# Side-chain substitutions in a minibinder against a Haloterrigena DUF7344 protein

Target, a DUF7344 domain-containing protein from Haloterrigena: MTGEPPIDGVGSGPYLDEFFAALANYRRRCVLHYLRAEGRASLGGIARQIAAWERAYRSDIGSAELLDRIEIELFHIHLPRLREVSLVGYDRQTSLVIYRDPPDIVKAILDLCTSRDIPS

Starting design, a 92-residue minibinder: NDDDDDDDDEKKRKEKLETIVPLLFELYDEIAKYKDKELMELFRQLFFEIMNNPSGSEEKAKKILEKMKKINEDRDNKEFDKIVDEIMKEFD

The site combines a largely nonpolar helical surface, formed by target F20, L23, I105, I109, L112 and C113, with charged target residues such as D17, R29 and R116. The binder meets it with helices 1 and 2. All structures and effects on binding described here are computed, not measured.

Substitutions always refer to the binder, and each mutant is made from, and compared with, the best design so far.

## Helix 1 against target L112

L17->F + E18->W + V21->F is expected to reduce affinity. All three original side chains rest on target L112, and the mutant has no reliably modelled binding mode. Three aromatic rings may crowd this small patch, though their effects cannot be separated.

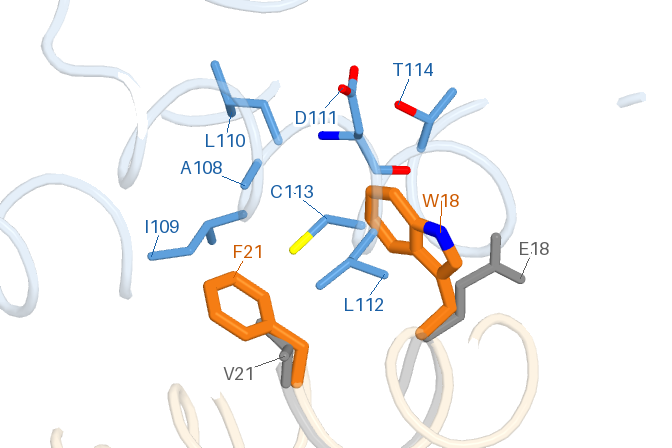
E18->W and V21->F near target I109, L112 and C113, with the mutant laid onto the earlier pose, old side chains in gray, new ones in orange and target residues in blue. Only one of the repeated predictions is pictured each time, with dashes for its possible hydrogen bonds; the text goes by what most predictions agree on, which may be fewer bonds.

E18->D alone is also expected to reduce affinity, and it leaves the binder's placement uncertain. Aspartate keeps the charge but is one methylene shorter, which suggests that glutamate's length helps it lie against target L112.

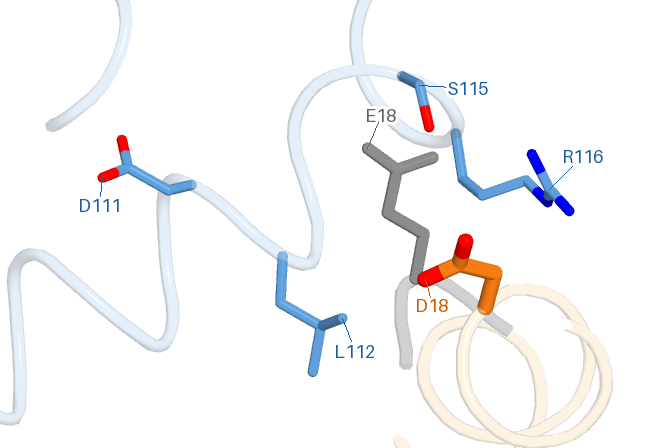
E18->D beside target D111, L112, S115 and R116.

T19->I + V21->M + D36->S is expected to enhance affinity greatly and becomes the best design so far. Binder V21 contacts only target L112, whereas the longer, flexible methionine also reaches target F20 and I109. Position 19 grazes target R116 before and after, and loop position 36 makes no lasting contact. Better filling of the nonpolar surface by M21 is a plausible cause, but it is not isolated.

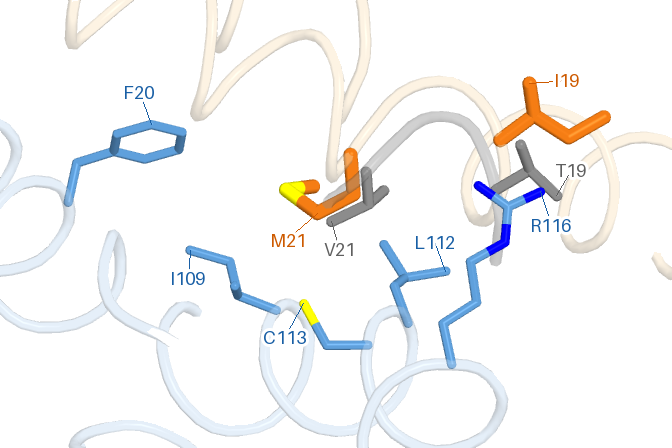
V21->M and T19->I with target F20, I109, L112 and R116.

A large reduction in affinity is expected from I19->E + M21->V. Valine retreats to target L112, giving up F20 and I109, while binder E19 only brushes target R116 despite their opposite charges. This fits a need for reach at position 21, although the glutamate may share the blame.

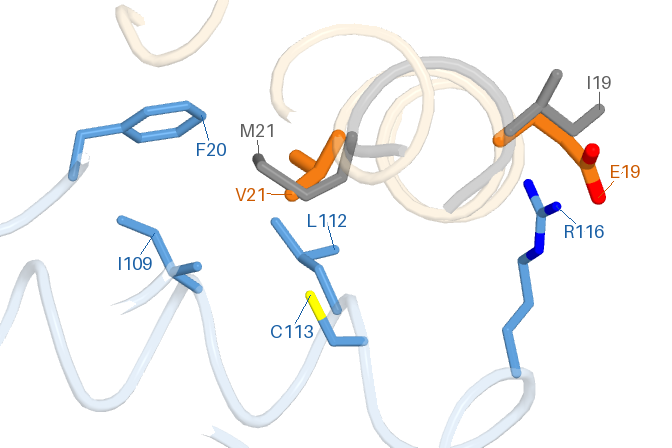
M21->V and I19->E with target F20, I109, L112 and R116.

M21->V + L24->M + K67->E is expected to reduce affinity. Valine now makes only glancing contact with target I109, L112 and C113. Binder M24 sits more firmly on target F20 than leucine does, and position 67, in helix 3, stays clear of the target. The added packing apparently cannot offset the other changes.

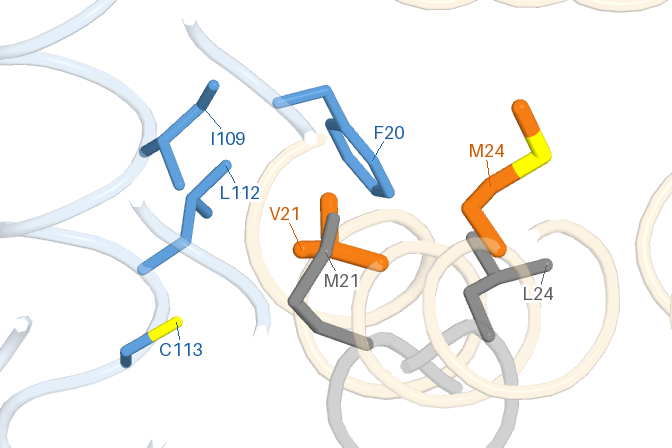
M21->V and L24->M with target F20, I109, L112 and C113.

## Aromatic side chains around target F20

F47->Q is expected to reduce affinity sharply. In helix 2, the phenylalanine spans target L16, F20, I105 and I109, but glutamine retains only F20. A polar amide is probably a poor replacement for a broad ring among these hydrophobic residues.

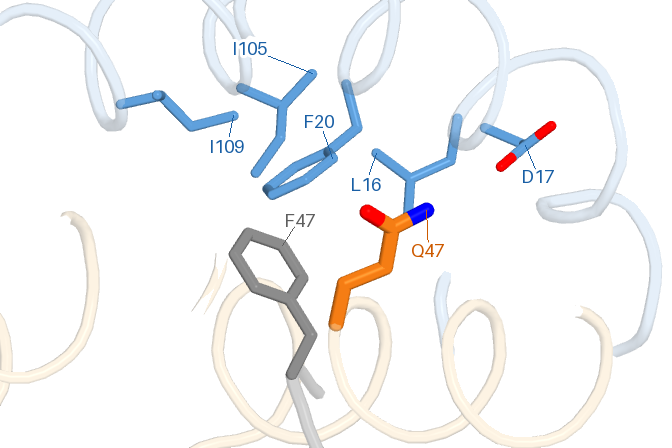
F47->Q among target L16, F20, I105 and I109.

For F43->Y + R44->Q + F48->M, the expectation is a large loss of affinity, and no dependable complex emerges. Beforehand, binder F43 lies on target F20, R44 forms a salt bridge with target D17, and F48 skims target E4. Losing the ion pair or adding a hydroxyl near F20 could each be costly.

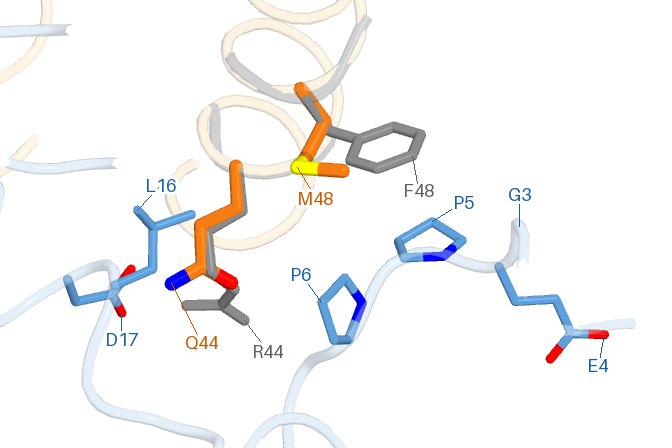
F48->M and R44->Q near target E4, L16 and D17, with the mutant laid onto the earlier pose.

E18->Q + F25->V + Y28->F is expected to reduce affinity substantially. Binder E18 originally contacts target L112, F25 covers target F20, L23, A24, R29, I109 and C113, and Y28 meets target F20 and A21. The mutant cannot be placed with confidence, so the loss of a charge, a ring and a hydroxyl cannot be weighed separately.

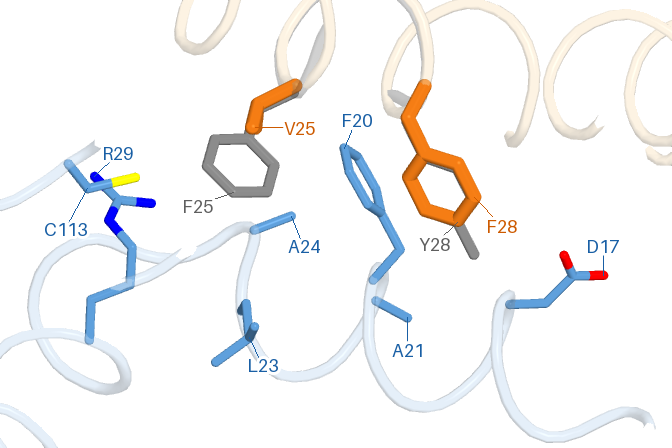
F25->V and Y28->F near target F20, A21, L23 and A24, with the mutant laid onto the earlier pose.

With F47->A, affinity is expected to fall steeply. Like glutamine, alanine keeps target F20 but loses L16, I105 and I109, and new packing of binder L24 on target F20 does not compensate. Because alanine is nonpolar, the two results together suggest that position 47 needs bulk as well as hydrophobicity.

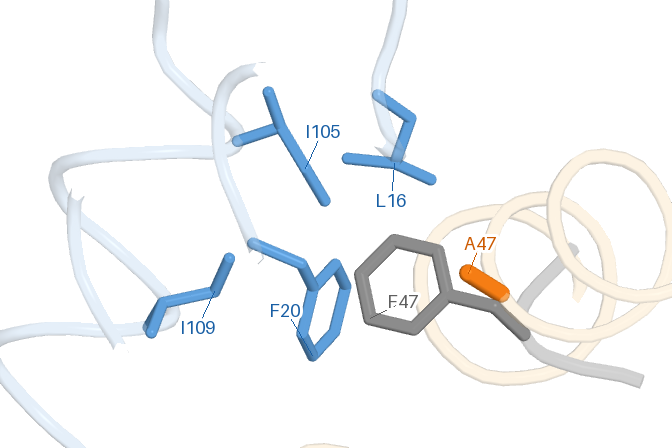
F47->A among target L16, F20, I105 and I109.

F25->Y + F43->E is expected to reduce affinity greatly, and the model settles on no clear pose. Both phenylalanines contact target F20, with binder F25 also reaching target L23 and I109. A hydroxyl and a carboxylate may be costly to bury here, but either could dominate.

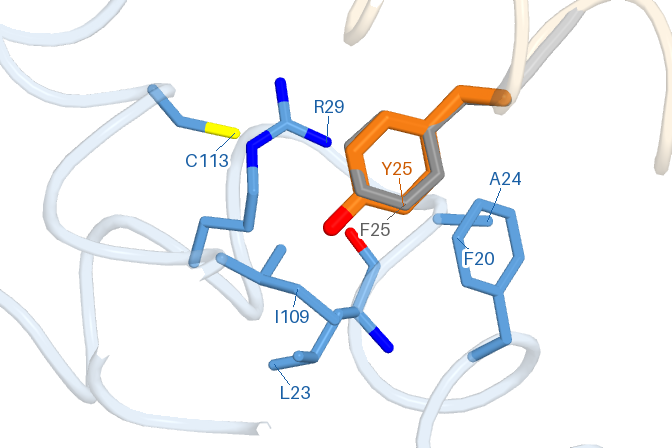
F25->Y near target F20, L23, R29 and I109, with the mutant laid onto the earlier pose.

## Helix 1 near target R29 and C113

Reduced affinity is expected for E18->W + P22->Q + R44->N. Binder W18 lies on target C113 and R116 instead of L112. Q22 gives up proline's packing on target R116 and only grazes target R29 and C113. N44 contacts target L16 but, being neutral, cannot keep the salt bridge to D17. The new contacts seem a poor exchange for the old.

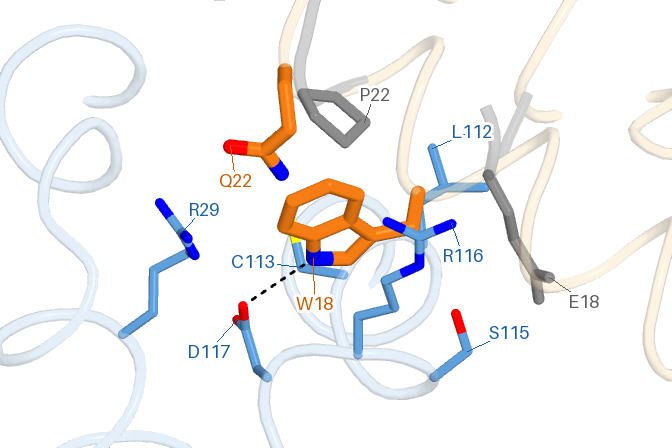
E18->W and P22->Q with target R29, L112, C113 and R116.

F25->L is expected to enhance affinity strongly and is carried forward. Leucine keeps target L23, R29 and I109 while releasing F20, A24 and C113. Binder P22 gains target C113 and binder D29 gains target A24, whereas binder M21 loses target F20 and F47 loses target L16. These contacts alone do not explain so large a gain. One possibility is that leucine lets the helix seat more comfortably while still filling the nonpolar space.

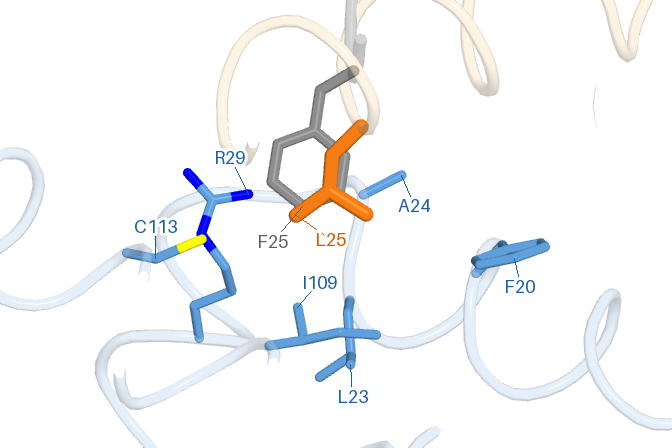
F25->L among target F20, L23, A24, R29, I109 and C113.

E18->V + M21->F + L25->D is expected to reduce affinity severely, with no trustworthy pose resulting. The replaced side chains cover target L112 (E18), I109, L112 and C113 (M21), and L23, R29 and I109 (L25). Although target R29 is nearby, aspartate probably suits the otherwise hydrophobic surroundings poorly, and a rigid ring at 21 may add strain.

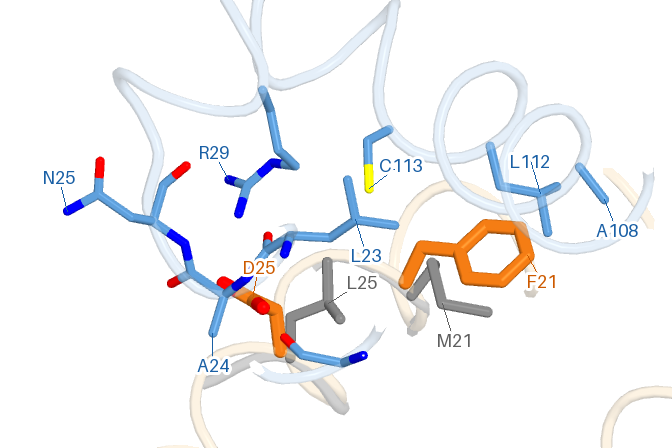
L25->D and M21->F near target L23, R29, L112 and C113, with the mutant laid onto the earlier pose.

## The edge at target A24 and D17

D29->A + M40->K is expected to enhance affinity, and both substitutions join the best design so far. Alanine contacts target A24 more lightly than aspartate does, and K40 just reaches target D17, where methionine has no stable contact. Binder F48 gains target D8, while Y28 loses a hydrogen bond to the backbone of target D17. Removing a negative charge and adding a positive one may suit the acidic D17, but neither change is tested alone.

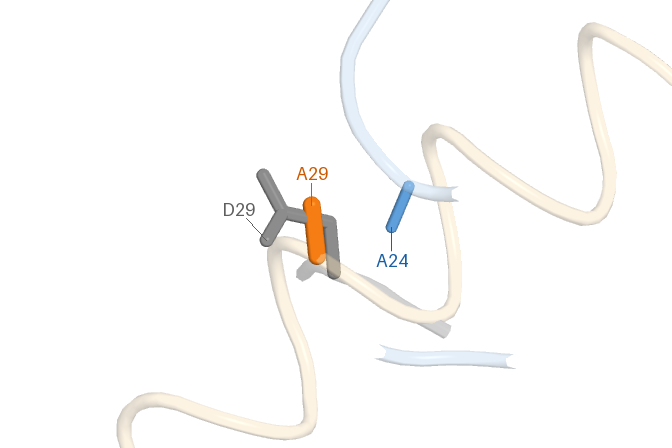
D29->A beside target A24.

E18->I + Y28->M + A29->Q is expected to reduce affinity considerably. Binder I18 only brushes target L112 and S115, M28 trades target A21 for D17 while keeping F20, and Q29 presses on target A24. Elsewhere, binder R44 gains target L16, but P22 loses target C113 and F48 loses target D8. Looser packing on L112 and the missing tyrosine ring are both possible causes.

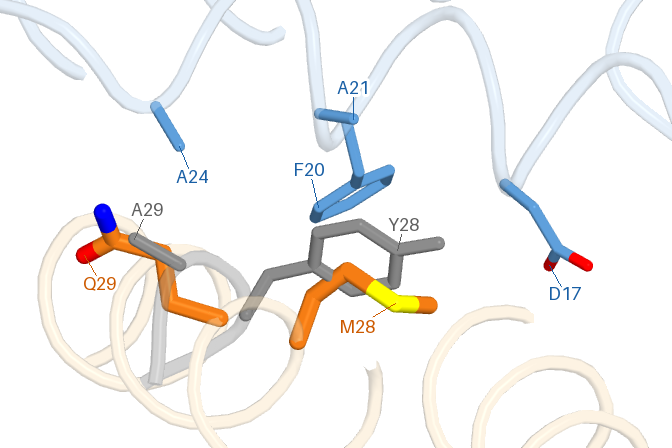
Y28->M and A29->Q with target D17, F20, A21 and A24.

L17->I + R44->K is expected to leave affinity essentially unchanged and is not carried forward. Isoleucine still rests on target L112. Lysine preserves the salt bridge to target D17 while its packing moves from target G13 and D17 to L16, and binder F48 shifts from target D8 to L16. This suggests that either basic residue can serve at position 44.

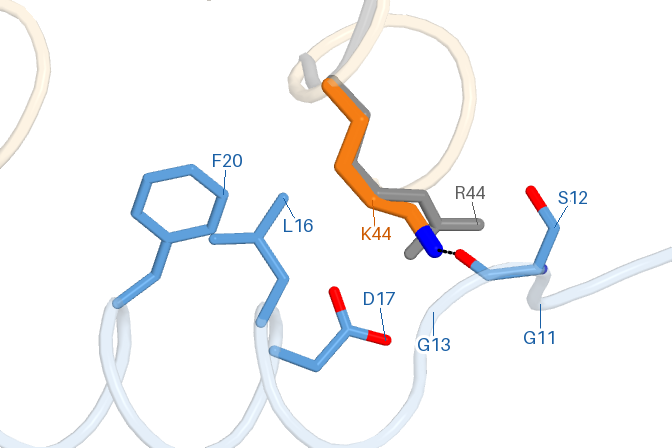
R44->K near target G13, L16 and D17, with the earlier binder laid onto the new pose.

## The resulting interface

The best design overall carries T19->I + V21->M + F25->L + D29->A + D36->S + M40->K. Its interface is modelled with confidence, and it is expected to have much higher affinity than the starting design.

Final design: NDDDDDDDDEKKRKEKLEIIMPLLLELYAEIAKYKSKELKELFRQLFFEIMNNPSGSEEKAKKILEKMKKINEDRDNKEFDKIVDEIMKEFD

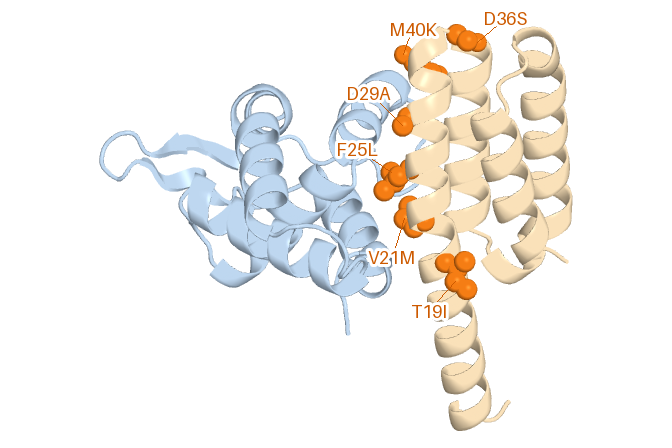
The whole final complex, with the target in pale blue, the binder in pale orange and side chains that differ from the start as orange spheres.

The predictions favor a binder that covers the target's hydrophobic surface with well-fitted side chains. The clearest evidence comes from single substitutions: a large nonpolar ring at binder position 47 against target F20, I105 and I109, leucine over phenylalanine at 25 against target L23 and R29, and glutamate over aspartate at 18 against target L112.

Combined mutants support a long, flexible methionine at 21 across target I109, L112 and C113, a positive charge at 44 for target D17, and the pairing of A29 with K40. Binder Y28 and F43 on target F20, P22 on target C113 and R116, L17 and M51 on target L112, and F48 on target D8 complete the interface, though their individual contributions are untested.

The predictions disfavor small or polar residues at 47 and, less directly, valine at 21, aromatic crowding around target L112, acidic residues at 25 or 43, and neutral residues at 44.